Interviewer: Which surface does this nanobody cover on the small subunit of exodeoxyribonuclease 7 from Actinomycetes?

The target sequence: MTNAGTDDANADVREFGYERARDELVNVVKMLEQGGLDLDDSLQLWERGEALAQRCEEHLAGARERVEQALSLTDDEDEDDEYEDEDED

The starting binder, numbered sequentially along its chain: QVQLVETGGGLVQPGGSLKLSCAASGSTSSIYLMGWYRQAPGKQRELVATMLGGVPLTSEDSVKGRFTISRDNAKNTVYLQMNSLKPEDTAVYYCNANTYGDSSGQYWGQGTQVTVSS

A model of the two together, with the target as the first chain:
């Protein structure tokens, strides 16, 4: 069951860029290692860490796909029939 | 850069109350975590309460129910309402903020002394 129709304290993470997600994740880990929160708040923080980690992974996967597509487009940029830039000299 | 200024510390009798304030200035739009730590003599600095975005996180059961963190609508000031104060709450209370992006880092105030003594 998704969290549709309820308050999701981590919904904002879906809008984060890579740098923000990484920076918040590093700090979430430090806070969890430090300890001192009660159980409910520790679980809340852990859940945010999971959301941040997933967001980081989404960005890394997107970057890898763009690199792969750029390599494919380099191979496919020979659209000779339409541009015919045969006189580049 | 972020600058943090604490106010509201002082001497109070056991059972009393204090309200601490921390105002942030500078590059405040990147603050995602802002709250309070304390350090008693001879002890390590420990988390008291913090706001993660709009979500309060409170340390140890010994302060839970007695201390309440809140923020104003401007999101640049956090408060710590301390009720039913005990001598073991005596410490320097530090404001802490964490930022992301170009100014990413951890920032501390100078601290405010809270002394609970009869």
């Amino acid at each position: 069951m998704t969290n549709a129709g309820t308050d999701d304290a981590n919904a904002d993470v879906r809008e984060f860029g890579y740098e923000r997600a990484r920076d918040e994740l590093v700090n979430v880990v430090k806070m969890l290692e430090q300890g001192g929160l009660d159980l409910d708040d520790s679980l809340q923080l852990w859940e945010r860490g999971e959301a941040l980690a997933q967001r980081c992974e989404e960005h890394l996967a997107g970057a890898r796909e763009r690199v792969e597509q750029a390599l494919s487009l380099t191979d496919d940029e020979d659209e000779d029939d339409e541009y015919e830039d045969e006189d580049e000299d | 850069q972020v600058q943090l200024v604490e106010t509201g510390g002082g001497l109070v009798q056991p059972g009393g109350s204090l309200k601490l304030s921390c105002a942030a200035s500078g590059s405040t739009s990147s603050i995602y975590l802002m709250g309070w730590y304390r350090q008693a003599p001879g002890k390590q600095r420990e988390l008291v309460a913090t706001m993660l975005g709009g979500v309060p996180l409170t340390s140890e059961d010994s302060v839970k129910g007695r201390f309440t963190i809140s923020r104003d609508n401007a999101k640049n000031t956090v408060y710590l309402q301390m009720n039913s104060l005990k001598p073991e709450d005596t410490a320097v209370y530090y404001c802490n903020a964490n930022t992301y992006g170009d100014s990413s880092g951890q920032y501390w105030g100078q601290g405010t002394q809270v002394t609970v003594s009869s």

Designer: A mostly helical patch and its adjoining loop. The binder's CDR3 meets the target's R20 and D23, CDR1 meets E24, N27 and M31, CDR2 reaches D41 and R48, and the framework lies along the loop from G36 to D38. Every structure and binding effect here is predicted by a model, not measured in a laboratory. Each mutant is compared with the parent, the best design so far.

Interviewer: What is your verdict on S59Y with Y100H: a help, a hindrance or neither?

Designer: A large predicted hindrance, with no reliable pose. In the parent, the binder's S59 grazes the target's G36 and L37, while Y100 hydrogen-bonds to R20 and rests against R20 and D23. Either swap could be responsible.

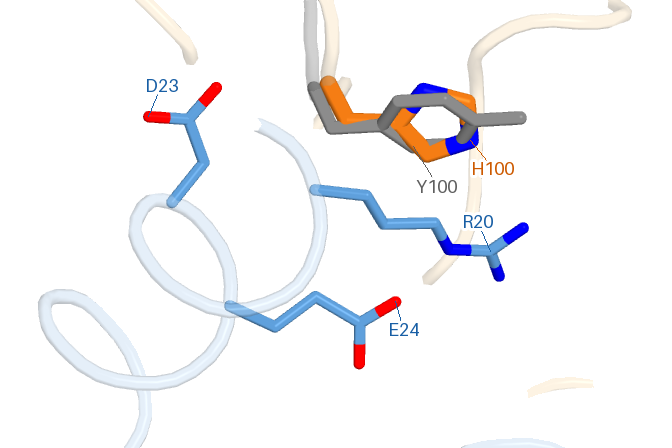
Y100H near the target's R20, D23 and E24, with the old side chain gray, the new one orange and target residues blue. Here and below, any dashes link polar atoms that lie close in one sampled model; the discussion ignores those that don't recur across predictions.

Interviewer: Is binding impaired by T50P, N98L and G101K together?

Designer: Yes, severely, in the model, which cannot place the binder confidently. Its T50 and N98 only brush the target's M31 and N27, but the G101 backbone hydrogen-bonds to D23. Adding proline or losing glycine can disturb a backbone, though no swap is isolated.

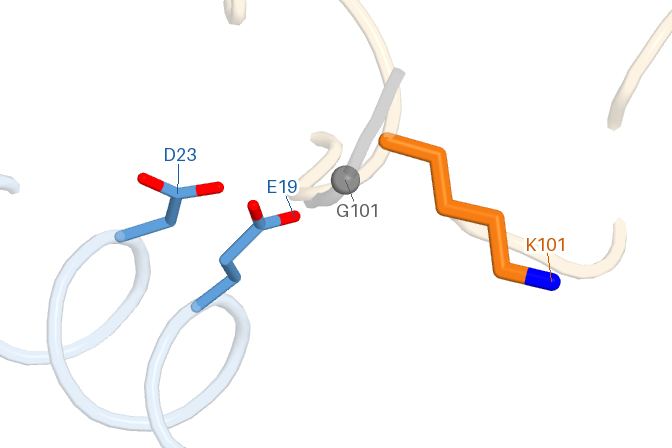
G101K near the target's E19 and D23.

Interviewer: Is binding worse or better with Y32P, L57F and S104G?

Designer: Far worse, as predicted, with no dependable complex. The swaps alter three contacts at once: the binder's Y32 with the target's E24 and N27, L57 with D41, and S104 with D23.

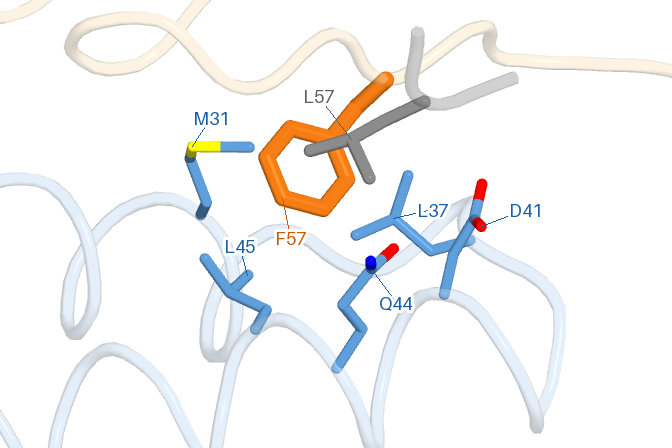
L57F with the target's M31, L37, D41, Q44 and L45.

Interviewer: Is the binder improved by S59F with Y100L?

Designer: It appears not; computed binding worsens sharply and the pose becomes uncertain. A ring replaces a small serine beside the target's loop, and leucine cannot make the tyrosine's hydrogen bond to the target's R20.

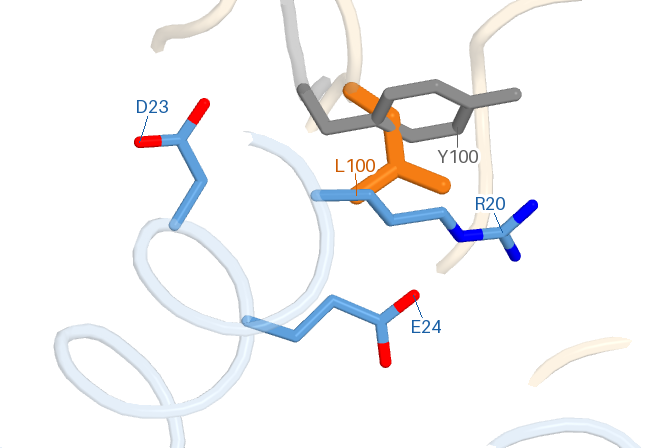
Y100L near the target's R20, D23 and E24.

Interviewer: So if I introduce S59Y alone, does binding go down?

Designer: Yes, the prediction drops steeply. This swap alone is enough to lose a trustworthy pose. The serine hardly touches the target's G36 and L37, so I infer there may be little room there.

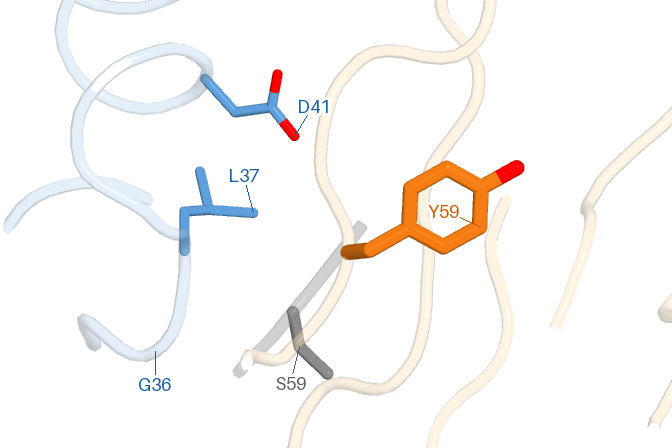
S59Y near the target's G36, L37 and D41.

Interviewer: Does it bind better with just Y100L?

Designer: No, it is predicted to bind far worse, again without a settled pose. Leucine lacks both the ring and the hydroxyl, so the tyrosine's fit against the target's R20 and D23 probably matters.

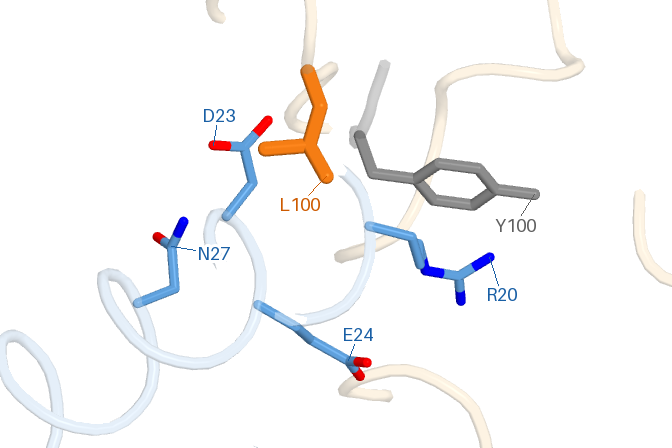
Y100L with the target's R20, D23, E24 and N27.

Interviewer: What is your verdict on L52F?

Designer: A predicted help, and this mutant becomes the parent. In CDR2, leucine packs only against the target's R48; phenylalanine reaches E24, N27, V28, M31, L45 and R48. The ring seems to fill a partly hydrophobic hollow between helices. The binder's V55 and L57 also gain contact with Q44 and L45, respectively, although S104 loses its hydrogen bond to D23.

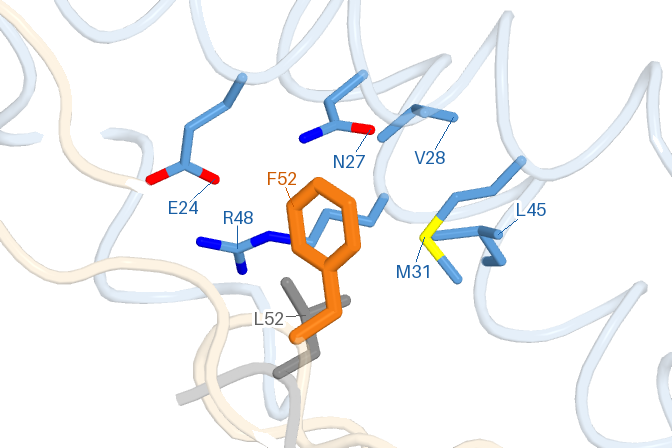
L52F with the target's E24, N27, V28, M31, L45 and R48.

Interviewer: Is binding impaired by T58D?

Designer: Yes, modelled binding is impaired. The backbone hydrogen bond to the target's D41 survives, but two negative side chains now sit close together and probably repel. The binder also loses L33's packing against M31 and Y100's hydrogen bond to R20.

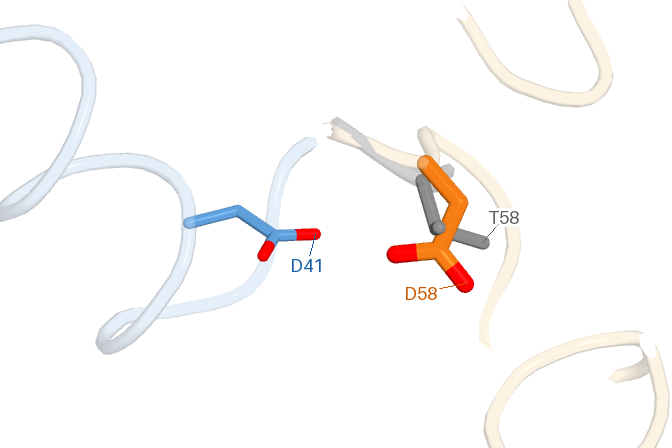
T58D beside the target's D41.

Interviewer: Is binding worse or better with F52M?

Designer: Worse, by prediction. Methionine keeps the target's L45 and R48 but gives up E24, N27, V28 and M31, and the binder's L57 loses L45. A flexible chain apparently covers this hollow less well than a flat ring.

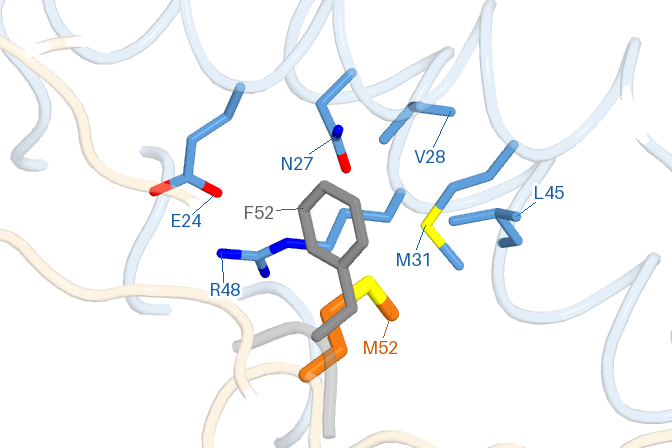
F52M with the target's E24, N27, V28, M31, L45 and R48.

Interviewer: Is the binder improved by Y32R and S59T?

Designer: Apparently not; expected binding is much poorer, and no convincing pose emerges. Arginine might seem suited to the target's E24, but it replaces a tyrosine that packs there and hydrogen-bonds to N27. Threonine adds a branch beside the target's loop, so the cause is unresolved.

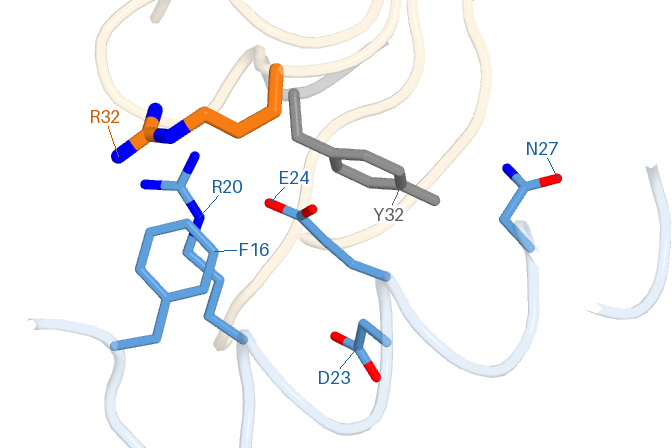
Y32R near the target's F16, R20, D23, E24 and N27.

Interviewer: If I introduce L57H and Y100E, does binding go down?

Designer: Yes, it falls heavily in the model, leaving the placement uncertain. The binder's L57 lies against the target's M31, D41 and L45, a partly greasy spot that may suit histidine poorly. Glutamate could pair with R20, but would also approach the acidic D23.

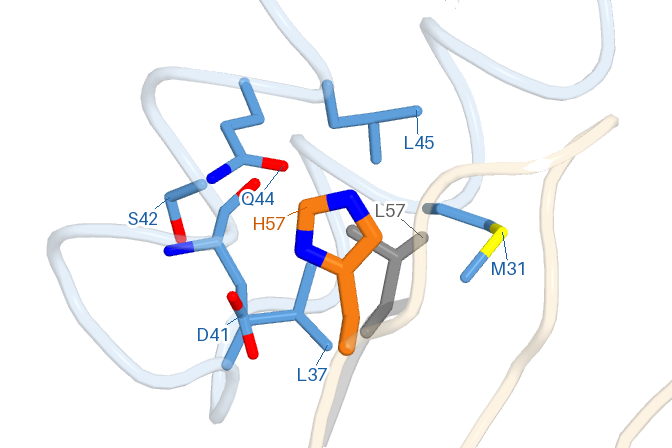
L57H near the target's M31, L37, D41, Q44 and L45.

Interviewer: Does it bind better with G54N, S103P and G105E?

Designer: Yes, predicted binding is better, and all three carry forward. The contacts don't explain it. Binder position 54 grazes the target's A9 before and after, and 103 and 105 make no steady contact. The binder even loses E60's packing against D38 and Y100's hydrogen bond to R20.

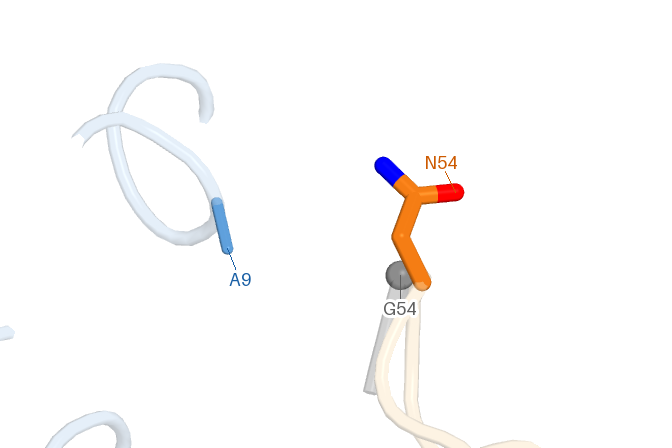
G54N beside the target's A9.

Interviewer: S59P with G101L: help, hindrance or neither?

Designer: A major computed hindrance, with no credible pose. Proline constrains the binder's backbone beside the target's G36 to D38 loop, and leucine replaces the glycine whose backbone bonds to D23. Either could upset the local shape.

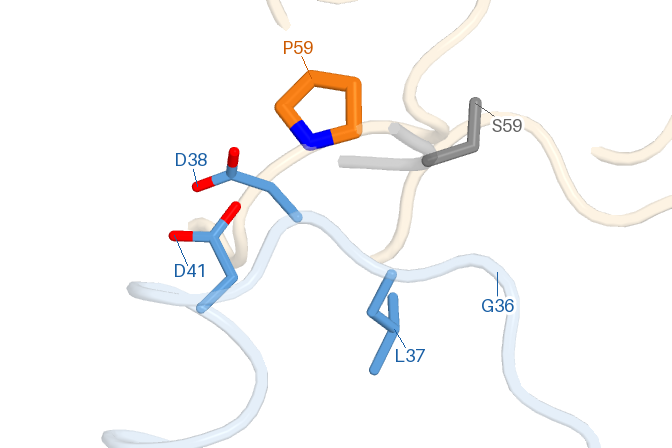
S59P near the target's G36, L37, D38 and D41.

Interviewer: Is binding impaired by F52Y with L57Y?

Designer: Yes, greatly, according to the model, and the pose shifts. The binder's Y52 gains a hydrogen bond to the target's E24 but loses R48. Position 57 leaves D41 and L45 for K30, M31 and Q34, and the binder's T58 loses its backbone bonds to D38 and D41. That lost anchoring may be the cost.

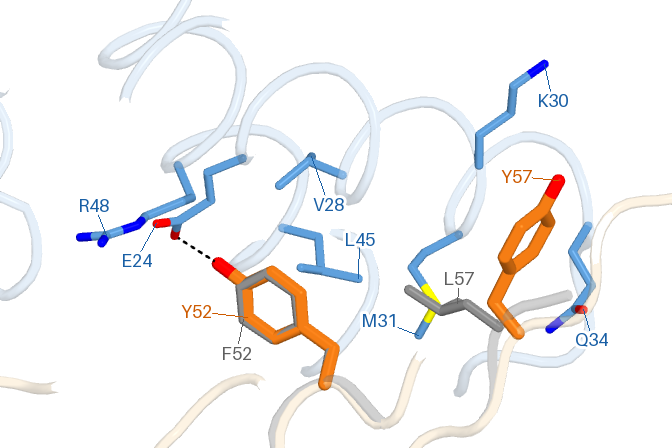
F52Y and L57Y with the target's E24, V28, K30, M31, Q34, L45 and R48.

Interviewer: Is binding worse or better with P56V and T58R?

Designer: Better, as modelled, so this is the new parent. The binder's R58 keeps the backbone bonds to the target's D38 and D41 and adds a salt bridge to D41, while L57 regains M31. Position 56 still only brushes D41. Charge pairing is a plausible reason, given the aspartate result, but the swaps aren't separated.

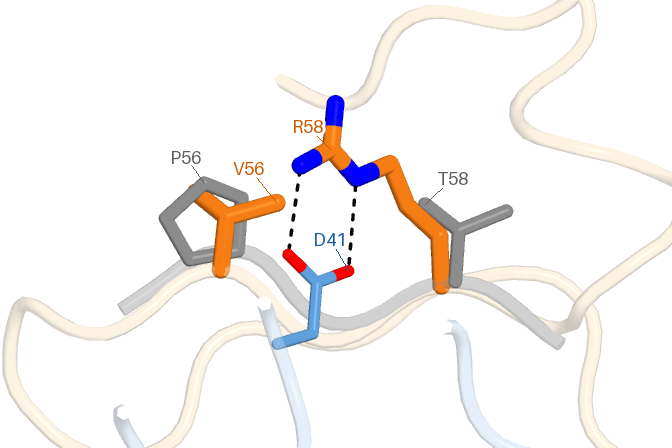
T58R and P56V beside the target's D41.

Interviewer: Is the binder improved by F52Y alone?

Designer: It appears not; predicted binding worsens. Tyrosine hydrogen-bonds to the target's E24 and R48 but stops packing against N27 and M31. Elsewhere the binder's L47 and N98 gain contacts, while Y32, N54 and V55 lose some. The hydroxyl seems to draw the ring from its better seat.

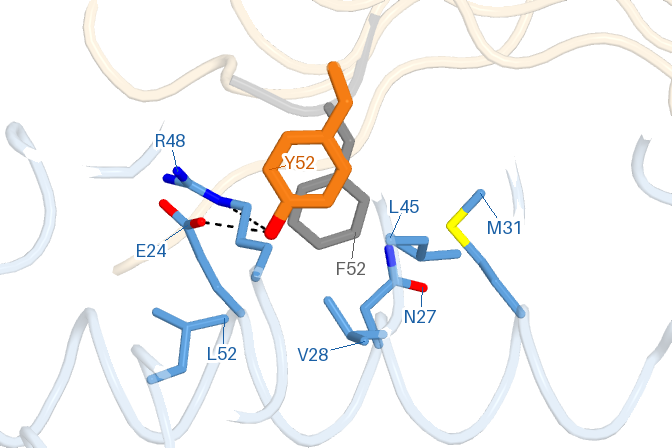
F52Y with the target's E24, N27, V28, M31, L45 and R48.

Interviewer: If I introduce G53V, S59R and Y100R, does binding go down?

Designer: Yes, computed binding plunges, and no firm pose remains. The binder's G53 and S59, which skim the target's R48 and its loop, both become bulkier. Arginine at 100 would also put a positive charge near the target's R20. Any of these could contribute.

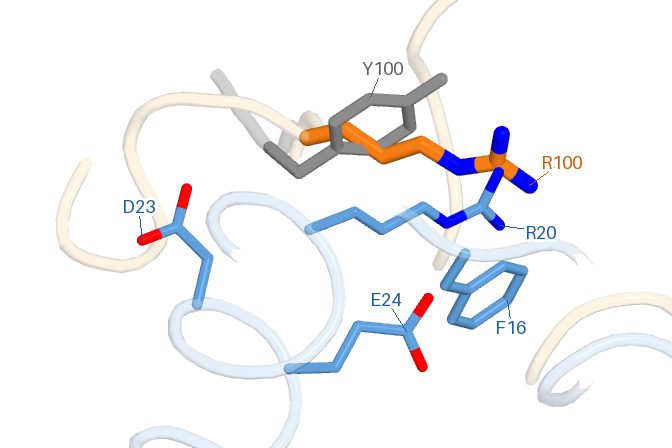
Y100R near the target's F16, R20, D23 and E24.

Interviewer: Does it bind better with L33A, F52V and L57F?

Designer: No, the prediction is worse. The binder's V52 retains only the target's R48, and A33 loses leucine's light touch on N27 and M31. F57 keeps its neighbours and adds Q44, but Y32 loses its hydrogen bond to N27. I suspect the emptied hollow, though that swap isn't isolated.

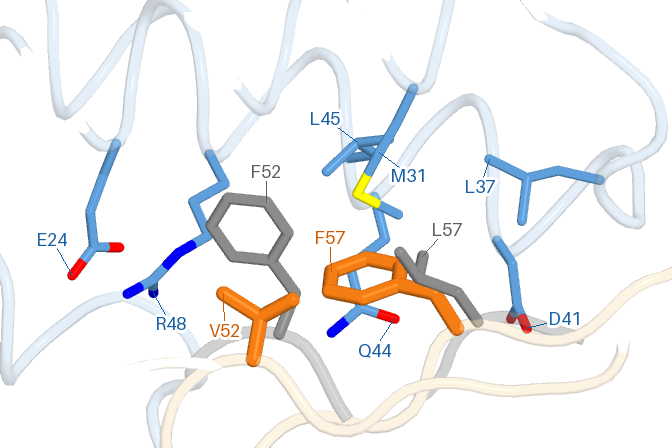
L57F and F52V with the target's E24, M31, D41, Q44, L45 and R48.

Interviewer: What is your verdict on G53W with Y100D?

Designer: A severe predicted hindrance, without a believable pose. Tryptophan may crowd the space beside the target's R48, while aspartate removes the ring resting on R20. Their effects can't be told apart.

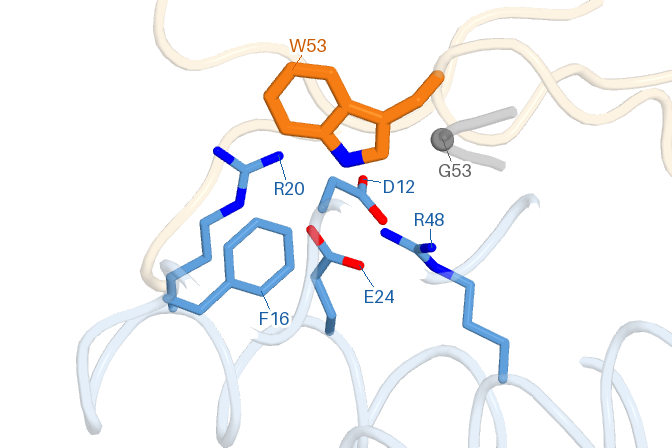
G53W near the target's D12, F16, R20, E24 and R48.

Interviewer: Which design is best overall?

Designer: The one carrying L52F, G54N, P56V, T58R, S103P and G105E. It is predicted to bind far better than the start, with a confidently modelled interface.

Its sequence: QVQLVETGGGLVQPGGSLKLSCAASGSTSSIYLMGWYRQAPGKQRELVATMFGNVVLRSEDSVKGRFTISRDNAKNTVYLQMNSLKPEDTAVYYCNANTYGDPSEQYWGQGTQVTVSS

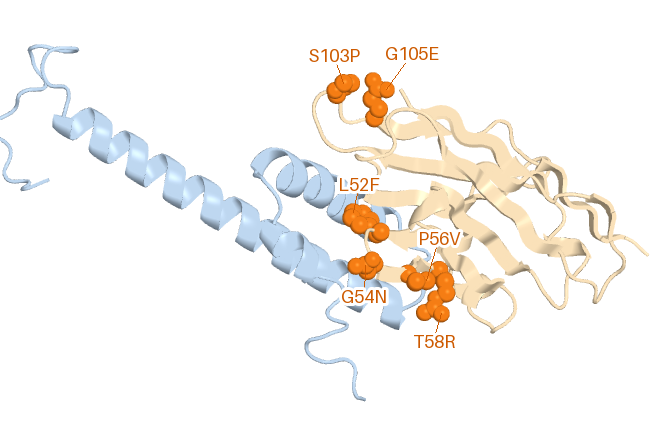
The whole final complex, with the target pale blue, the binder pale orange and side chains that differ from the start as orange spheres.

Interviewer: What does this target want from a binder?

Designer: The predictions favor phenylalanine at binder position 52, against the target's V28, M31, L45 and R48; leucine, methionine and tyrosine all do less well. They favor leucine at 57 beside it, and arginine at 58, pairing with the target's D41 while its backbone holds D38 and D41. An acid at 58 is best avoided.

Along the other helix, they favor keeping the binder's Y32 on the target's E24 and N27, Y100 on R20, and G101 bonded to D23. Serine at 59 and glycine at 53 also look safest left alone, despite their light contacts. Every mutant altering any of these five fares far worse in the model, though only S59Y and Y100L show that individually.